Scientist: A lysine stands out at this site, reaching from a target helix into a cluster of binder glutamates. The target is an NAD(P)-dependent oxidoreductase from Pseudomonadota, possibly just one domain: MQKVLVTGGAGFIGSHVVDELVARGDDVHVIDNFFNGHREHLSLPEGNIHEGDLRDQAWMRETLAKIAPQRVFHLAAIHFIPYCNEHPTESVMINIQGTQNLLDALEGTPTERLFFASTAAVYPPKEGEHLETDPIDPMDVYGATKAAGEALVRGWAKGSGKAVAVGRLFNAVGHRETNPHLLPDIMDQLIAGKRTIALGNLDPRRDYIDARDMARAILAASDHVATGSDVFNIGANRQYSVVEVVEMFSEALGEKIEIVQDQARVRKVERPSLLAGIGKLSGATGWKPEIGLDRTLAELVAVEPANG

The starting design is a 65-residue minibinder: SEEEREEEEIAGELAKSLTFLIEQAGGDKEIIENILDHLYDVVARSVQKFPAGRKLVEELERRRN

Predicted complex (target, then binder):
Amino acid sequence: MQKVLVTGGAGFIGSHVVDELVARGDDVHVIDNFFNGHREHLSLPEGNIHEGDLRDQAWMRETLAKIAPQRVFHLAAIHFIPYCNEHPTESVMINIQGTQNLLDALEGTPTERLFFASTAAVYPPKEGEHLETDPIDPMDVYGATKAAGEALVRGWAKGSGKAVAVGRLFNAVGHRETNPHLLPDIMDQLIAGKRTIALGNLDPRRDYIDARDMARAILAASDHVATGSDVFNIGANRQYSVVEVVEMFSEALGEKIEIVQDQARVRKVERPSLLAGIGKLSGATGWKPEIGLDRTLAELVAVEPANG
Amino acid sequence: SEEEREEEEIAGELAKSLTFLIEQAGGDKEIIENILDHLYDVVARSVQKFPAGRKLVEELERRRN
Repeated sequence: MQKVLVTGGAGFIGSHVVDELVARGDDVHVIDNFFNGHREHLSLPEGNIHEGDLRDQAWMRETLAKIAPQRVFHLAAIHFIPYCNEHPTESVMINIQGTQNLLDALEGTPTERLFFASTAAVYPPKEGEHLETDPIDPMDVYGATKAAGEALVRGWAKGSGKAVAVGRLFNAVGHRETNPHLLPDIMDQLIAGKRTIALGNLDPRRDYIDARDMARAILAASDHVATGSDVFNIGANRQYSVVEVVEMFSEALGEKIEIVQDQARVRKVERPSLLAGIGKLSGATGWKPEIGLDRTLAELVAVEPANG
Repeated sequence: SEEEREEEEIAGELAKSLTFLIEQAGGDKEIIENILDHLYDVVARSVQKFPAGRKLVEELERRRN
């Protein structure tokens, strides 16, 4: 049993991480501003839930001193690329300054290990697998703020002598997804009764990993890094086009779904391919994804039927 | 040294990311100034303890003026 802090723990990925930590018997605390977080995702004592903003230096310092965590999972950020592009100052304040505020607030606490949720968006476009040895060259505000965050936490590990695991997260999918990504967009249209759905870019291929598999990978990475810092891709090592995803929805639903490309939804700047090379994490820890996209989609359809 | 190389790598990656963020402001003076203020604050708190980091602080100071 350890005292553990998850920033962003009421959010999509964060709540699955909280579930895994609770299941293993840890004393779990959450910091969340509830911008995208939902209290119903959490089964924690009220005193373990700390509503606040990473940008508030004094509050962060006071709160971290009260919690006195032994391990921190830093997942709180603005994760939605279009929002970050439209709000660059806010993105810098939350994703970069917020990260530094957390690191400063760890001074004097018993914290020995930090996990930092980075992103595949730090990589430049590439055909084939991304490897952790690939250069960092983000193409958007979100990716740049996270690349800066990676540098900050590496610096912290070096200066403090503590351990950091950096997880470059690929596309998480599953229950509790809050941002309007591909799967929630499709589900919203199906729930509205549509069987001819409007979508934007149809050619991009993405690596989709079930959030439960991602949460287990996050824990495995954090457990593995006992000193210094290290970086791991976290994905499923499989990619699908938008058309392939819709076909999987059709099979899960038992109905034909037609696609109409809506030019208003087409993004001008779009990665053509995103695929995680996961051999580093799996080799170091034995972790591997166990939940296929077909199972994830079948579960989503069963819970939220279009007629129900 | 190995330690100095790592420090230079960390500062260099931070500088690259910050430069990108400044460029994304697209010449909007108010947005650039706000971003520079926040970035200066972060760099001063994070990396100015080592030589490559102090150089980054000085560069951001020049851009703020």

Colleague: That is the target's Lys158, which meets the binder's first helix. Every structure and binding effect we discuss is predicted by computation rather than measured.

Scientist: Binder Arg45, in helix 2, rests against target Gln100, hydrogen-bonds to Asn101 and forms a salt bridge with Asp104. How's binding affected by p.Arg45Thr?

Colleague: Very negatively, in the prediction. Thr45 makes no lasting contact with the target. Short and uncharged, it probably cannot reach arginine's polar partners. The starting design stays.

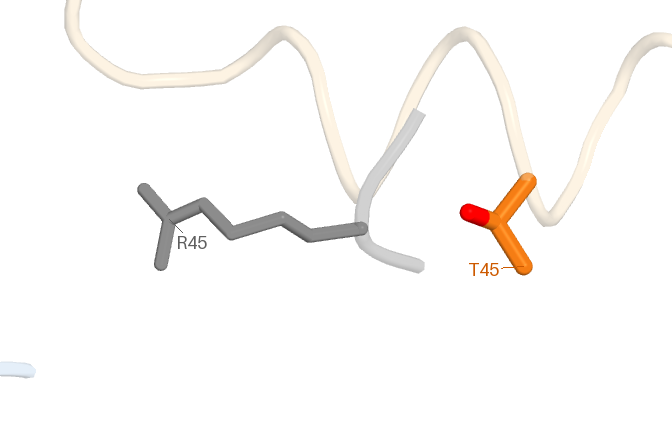
For p.Arg45Thr, the old binder is overlaid on the new pose, with the old side chain gray and the new orange; target residues, blue in close-ups, are too distant to appear. Throughout, dashed lines are the polar contacts of just the one model drawn; the discussion ignores those that don't recur across predictions.

Scientist: Binder Lys16, in helix 1, hydrogen-bonds to the backbone of target Ile136. Say what p.Lys16His does to the interaction, together with p.Arg45Asn at that same arginine.

Colleague: The pair is predicted to loosen it greatly. His16 finds a hydrogen bond to target Asp137, but Asn45 holds on to nothing. Losing arginine could account for much of this.

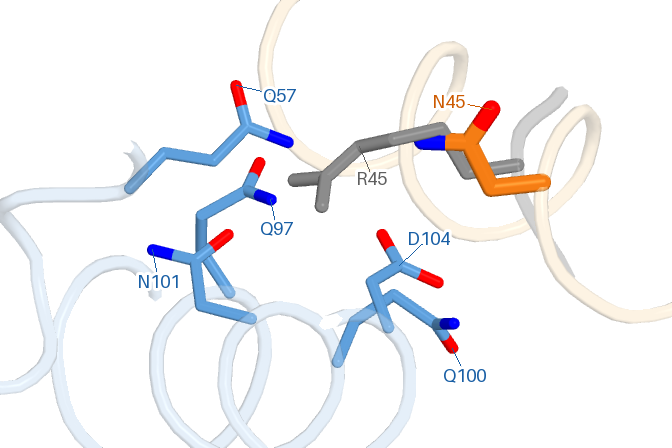
The p.Arg45Asn substitution is shown with target Gln100, Asn101 and Asp104.

Scientist: In binder helix 1, Leu18 grazes target Ile96 and Ala148, while Phe20 lies against target Met139, Asp140 and Ala144. Would you expect p.Leu18Lys with p.Phe20Leu to help engagement?

Colleague: No, they should hinder it severely. No reliable bound arrangement emerges, so there are no contacts to interpret. A charge near nonpolar surface and the missing ring are both plausible causes.

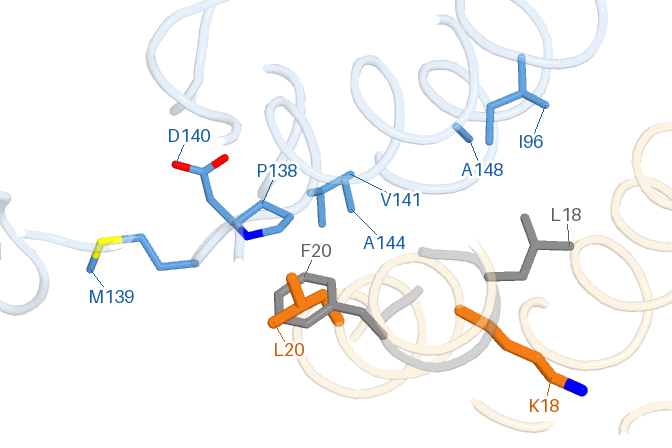
Both p.Leu18Lys and p.Phe20Leu appear with target Ile96, Met139, Asp140, Ala144 and Ala148.

Scientist: Binder Glu13, in helix 1, only brushes target Ile136 and Ala151. How does p.Glu13Trp affect binding?

Colleague: Predicted binding suffers badly, and the binder's placement becomes uncertain. Glutamate's sparse contacts don't explain that, though tryptophan may be too bulky for the space.

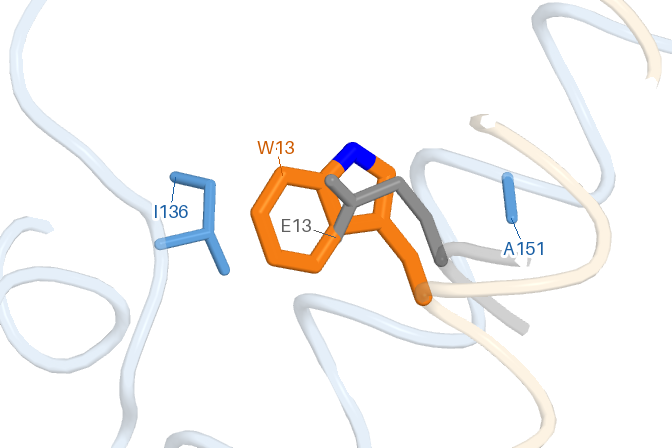
Target Ile136 and Ala151 are drawn beside p.Glu13Trp.

Scientist: Binder Leu21, in helix 1, sits against target Val141, Ala144 and Thr145. What does p.Leu21Phe do to the interaction?

Colleague: It loosens the modelled interaction. The ring keeps those partners and adds target Val92 and Ile96, but binder Ser17 leaves target Ala148. Perhaps the extra bulk disturbs how the helix sits.

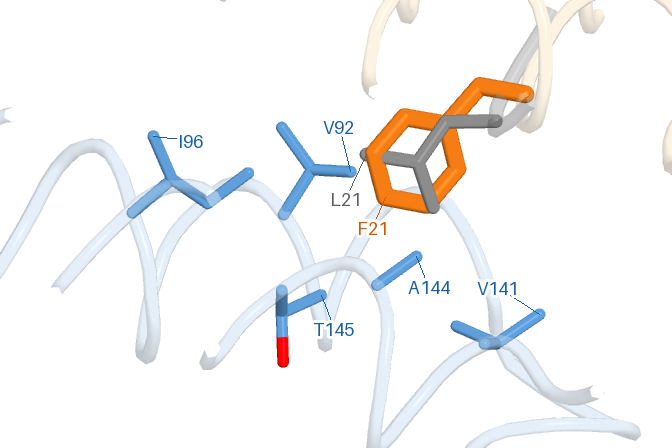
The p.Leu21Phe substitution appears among target Val92, Ile96, Val141, Ala144 and Thr145.

Scientist: Take the binder's Phe20, on the target's Met139 loop, and its Arg45, paired with target Asp104. Should p.Phe20Tyr with p.Arg45Thr help engagement?

Colleague: No, they should hinder it greatly, and no dependable complex is predicted. Thr45 is already damaging alone, so the effect of tyrosine's hydroxyl can't be separated out.

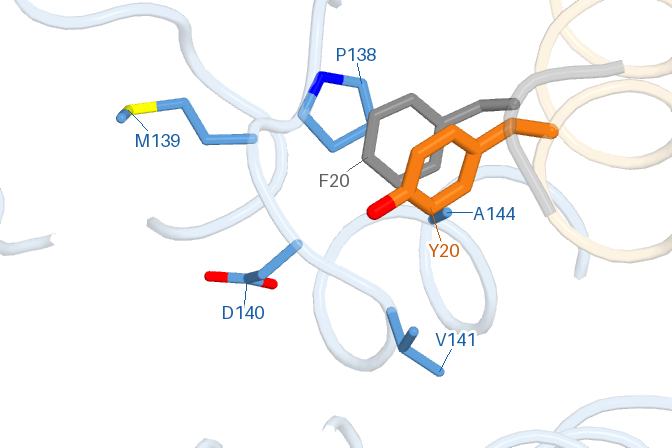
The p.Phe20Tyr substitution is shown with target Met139, Asp140 and Ala144.

Scientist: How's binding affected by p.Lys16Leu with p.Arg45Val, replacing the binder's polar links to target Ile136, Asn101 and Asp104?

Colleague: The computed effect is strongly negative. Leu16 leans on target Ile136 and Val45 on target Gln100, but nonpolar contact apparently cannot replace the hydrogen bonds and salt bridge. The starting sequence remains the best design so far.

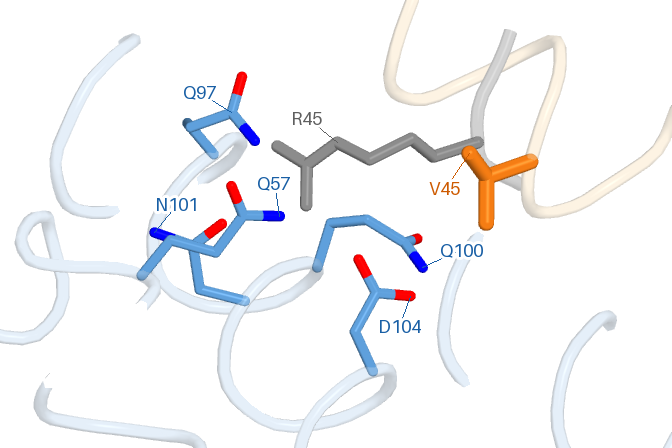
Target Gln100, Asn101 and Asp104 are drawn around p.Arg45Val.

Scientist: Binder Ser17, in helix 1, touches target Ala148. Binder His38, in helix 2, meets target Met93 and hydrogen-bonds to Gln97. Say what p.Ser17Ala with p.His38Ile does.

Colleague: They tighten the predicted interaction, and both carry forward. Ala17 touches target Ala147 as well as Ala148, and Ile38 covers target Val92, Met93 and Gln97. The hydrogen bonds to Gln97 from binder positions 38 and 41 disappear. A better nonpolar match probably outweighs that, though neither substitution can be credited alone.

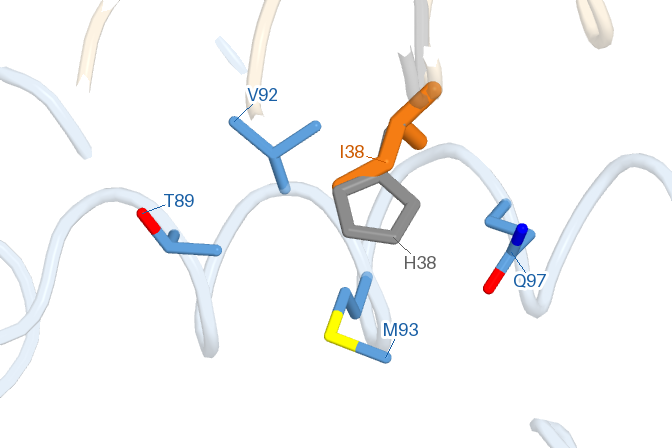
The p.His38Ile substitution appears with target Thr89, Val92, Met93 and Gln97.

Scientist: In that design, binder Val42 in helix 2 nestles among target Ile96, Gln97, Gln100 and Leu152, and binder Glu13 skims target Ile136. Would you expect p.Glu13Arg with p.Val42Gly to help?

Colleague: No, engagement should suffer severely, and no trustworthy placement results. Glycine probably leaves a cavity and destabilizes the helix, while the charge reversal may also contribute.

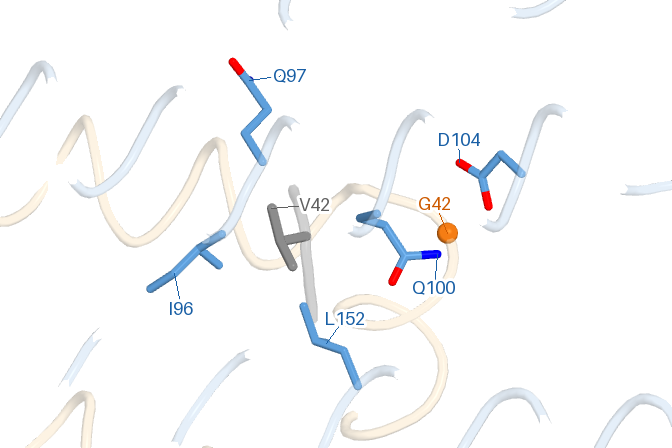
The variant with p.Val42Gly is overlaid on the earlier pose, beside target Ile96, Gln97, Gln100 and Leu152.

Scientist: How does binding respond to p.Val42Ser in that same niche, plus p.Lys16Arg where the binder bonds to target Ile136's backbone?

Colleague: Very negatively, by prediction. Ser42 retains only target Gln100, and Arg16 loses the backbone bond. Binder Ser46 gains a hydrogen bond to target Leu152's backbone, but small, polar serine at 42 likely covers the nonpolar surface poorly.

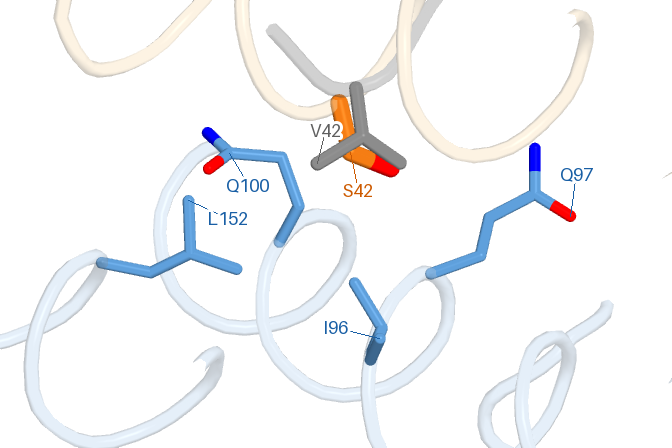
The p.Val42Ser substitution is shown with target Ile96, Gln97, Gln100 and Leu152.

Scientist: Binder Asn34, in helix 2, grazes target Thr89, and binder Phe20 still covers target Met139, Asp140 and Ala144. What does p.Phe20Leu with p.Asn34His do to the interaction?

Colleague: This step is expected to loosen it. Leu20 touches only target Pro138, and His34 has no stable partner. The broad ring may fit this loop better, although the substitutions aren't separated.

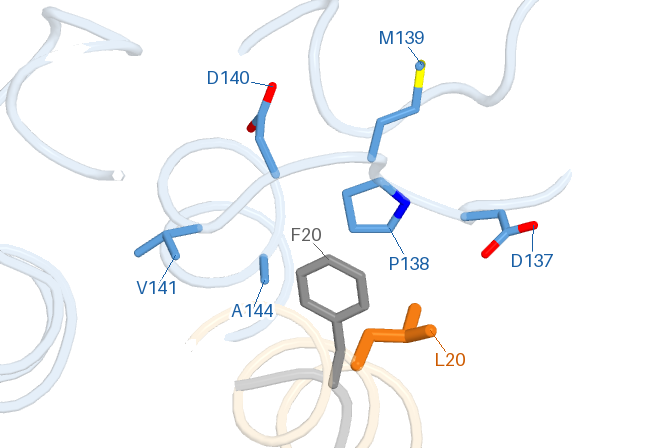
Target Pro138, Met139, Asp140 and Ala144 are drawn with p.Phe20Leu.

Scientist: Binder Ile31, in helix 2, just reaches target Pro88 and Thr89. Would p.Ile31Thr help the binder engage?

Colleague: Yes, it should help, and it joins Ala17 and Ile38 in the best design so far. Thr31 makes the same glancing contacts, and binder Gln24 leaves target Val141, so contacts don't explain the gain. A smaller, more polar residue may suit this edge.

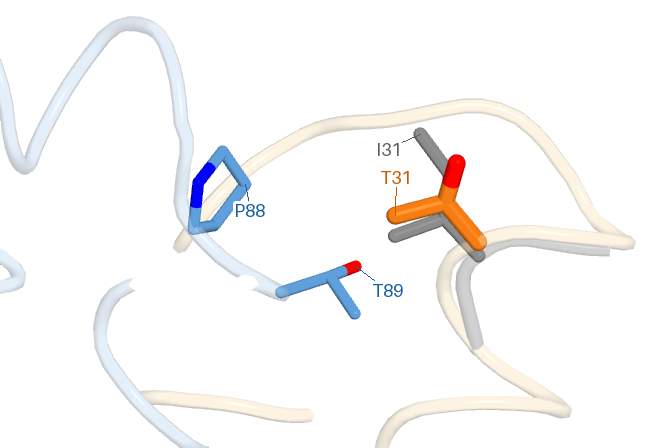
The p.Ile31Thr substitution appears beside target Pro88 and Thr89.

Scientist: Along binder helix 2, Leu39 now touches target Val92 and Ile96, while Val43 has no consistent target partner. How's binding affected by p.Leu39Phe with p.Val43Ser?

Colleague: Positively, in the prediction, and both are kept. Phe39 retains only target Ile96, and Ser43 makes no lasting contact. Elsewhere, binder Gln24 regains target Val141 and binder Asn34 settles against target Thr89, while contacts with target Pro88, Thr145 and Ala147 are lost. The helices may sit more favorably, but the cause is unclear.

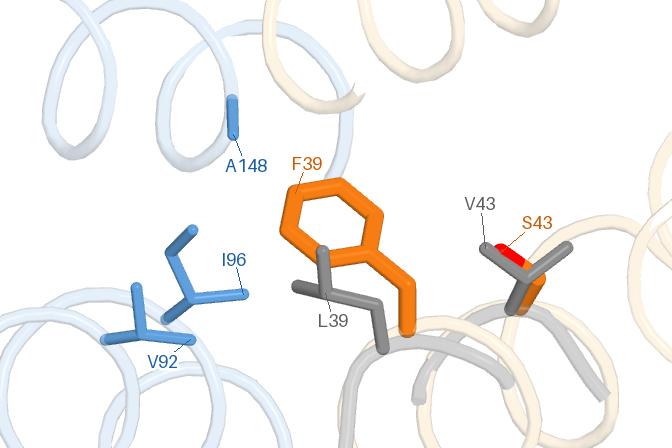
Both p.Leu39Phe and p.Val43Ser are shown with target Val92, Ile96 and Ala148.

Scientist: Binder Leu21 now rests on target Val92, Val141 and Ala144. Say what p.Leu21Asn does to the interaction.

Colleague: It sharply loosens the computed interaction. Asn21 lies along the target loop, hydrogen-bonding to the backbones of Pro138 and Asp140. Meanwhile binder Glu9, Leu14 and Lys16 lose their links to target Arg154, Ala151 and Ile136, respectively. Without its nonpolar anchor, helix 1 seems to shift.

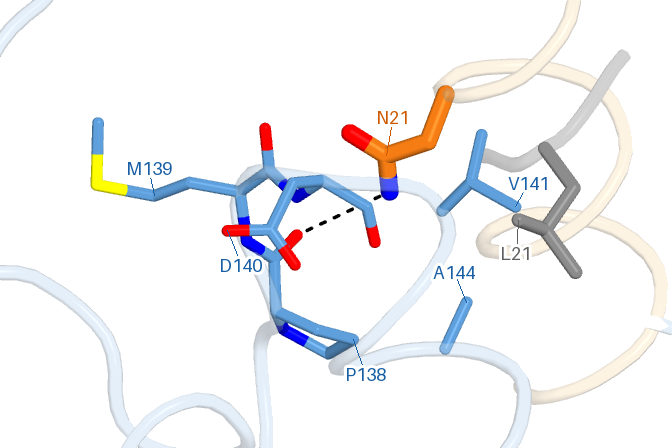
For p.Leu21Asn, the old binder is overlaid on the new pose, beside target Pro138, Met139, Asp140 and Val141.

Scientist: Binder Phe50, in a loop, leans on target Lys158. Would you expect p.Phe50His to help, with p.Leu21Gln at that same nonpolar patch around target Val141?

Colleague: No, they should hinder engagement greatly. No convincing complex emerges. Glutamine may share asparagine's polarity problem, though the loop substitution could matter too.

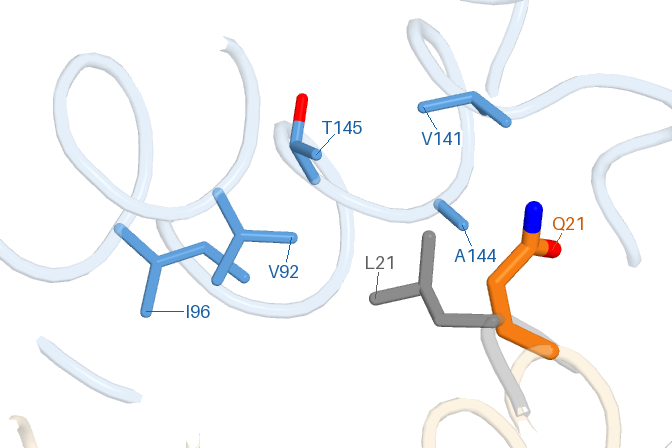
The variant with p.Leu21Gln is overlaid on the earlier pose, near target Val92, Val141 and Ala144.

Scientist: In binder helix 1, Ile10 covers target Ala151, Arg154 and Gly155, and Leu14 covers target Ala148, Ala151 and Leu152. How's binding affected by p.Ile10Gly with p.Leu14Met?

Colleague: Predicted binding falls steeply. Met14 keeps leucine's partners, but Gly10 scarcely reaches the target, and the salt bridge to target Arg154 passes from binder Glu9 to Glu13. Lost packing and a more flexible helix are plausible reasons, though neither substitution is isolated.

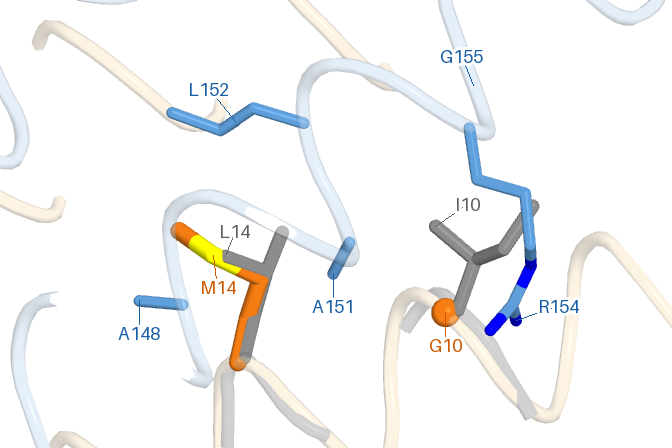
Both p.Ile10Gly and p.Leu14Met appear with target Ala148, Ala151, Leu152, Arg154 and Gly155.

Scientist: Which design comes out best overall?

Colleague: The one carrying p.Ser17Ala, p.Ile31Thr, p.His38Ile, p.Leu39Phe and p.Val43Ser. Its interface is confidently modelled, and it is predicted to bind far better than the start: SEEEREEEEIAGELAKALTFLIEQAGGDKETIENILDIFYDVSARSVQKFPAGRKLVEELERRRN

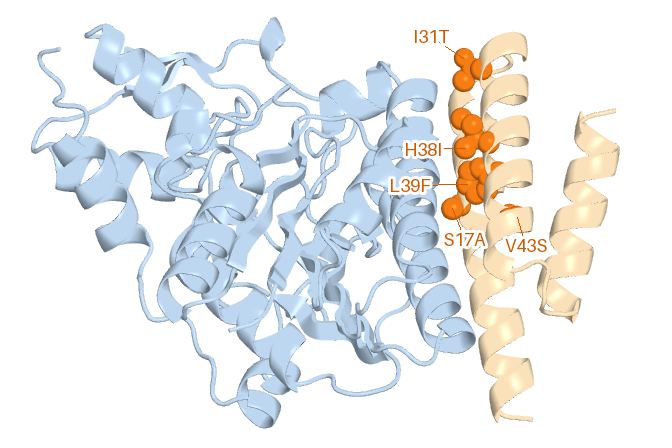
The whole final complex shows the target in pale blue, the binder in pale orange, and side chains differing from the start as orange spheres.

Scientist: So what does this target want from a binder?

Colleague: The predictions favor a closely fitted nonpolar center. On binder helix 1, Ile10, Leu14, Ala17 and Leu21 follow the target's alanine-rich helix, while Phe20 lays its ring on the Met139 loop. Position 21 favors leucine over both larger phenylalanine and polar asparagine. On binder helix 2, Ile38, Phe39 and Val42 cover target Val92, Ile96 and Leu152, although the gains involving positions 17, 38 and 39 all come from paired substitutions.

Around that center, they favor polar partners: binder Arg45 reaching target Asn101 and Asp104, binder Lys16 at target Ile136's backbone, and binder glutamates facing target Arg154 and Lys158. Threonine is preferred to isoleucine at binder position 31.

They argue against a short, neutral residue at binder position 45 and tryptophan at 13. Paired steps also caution against glycine at 10, lysine at 18, and glycine or serine at 42. Added contacts alone don't ensure better predicted binding, so favor side chains that fit while leaving both helices seated.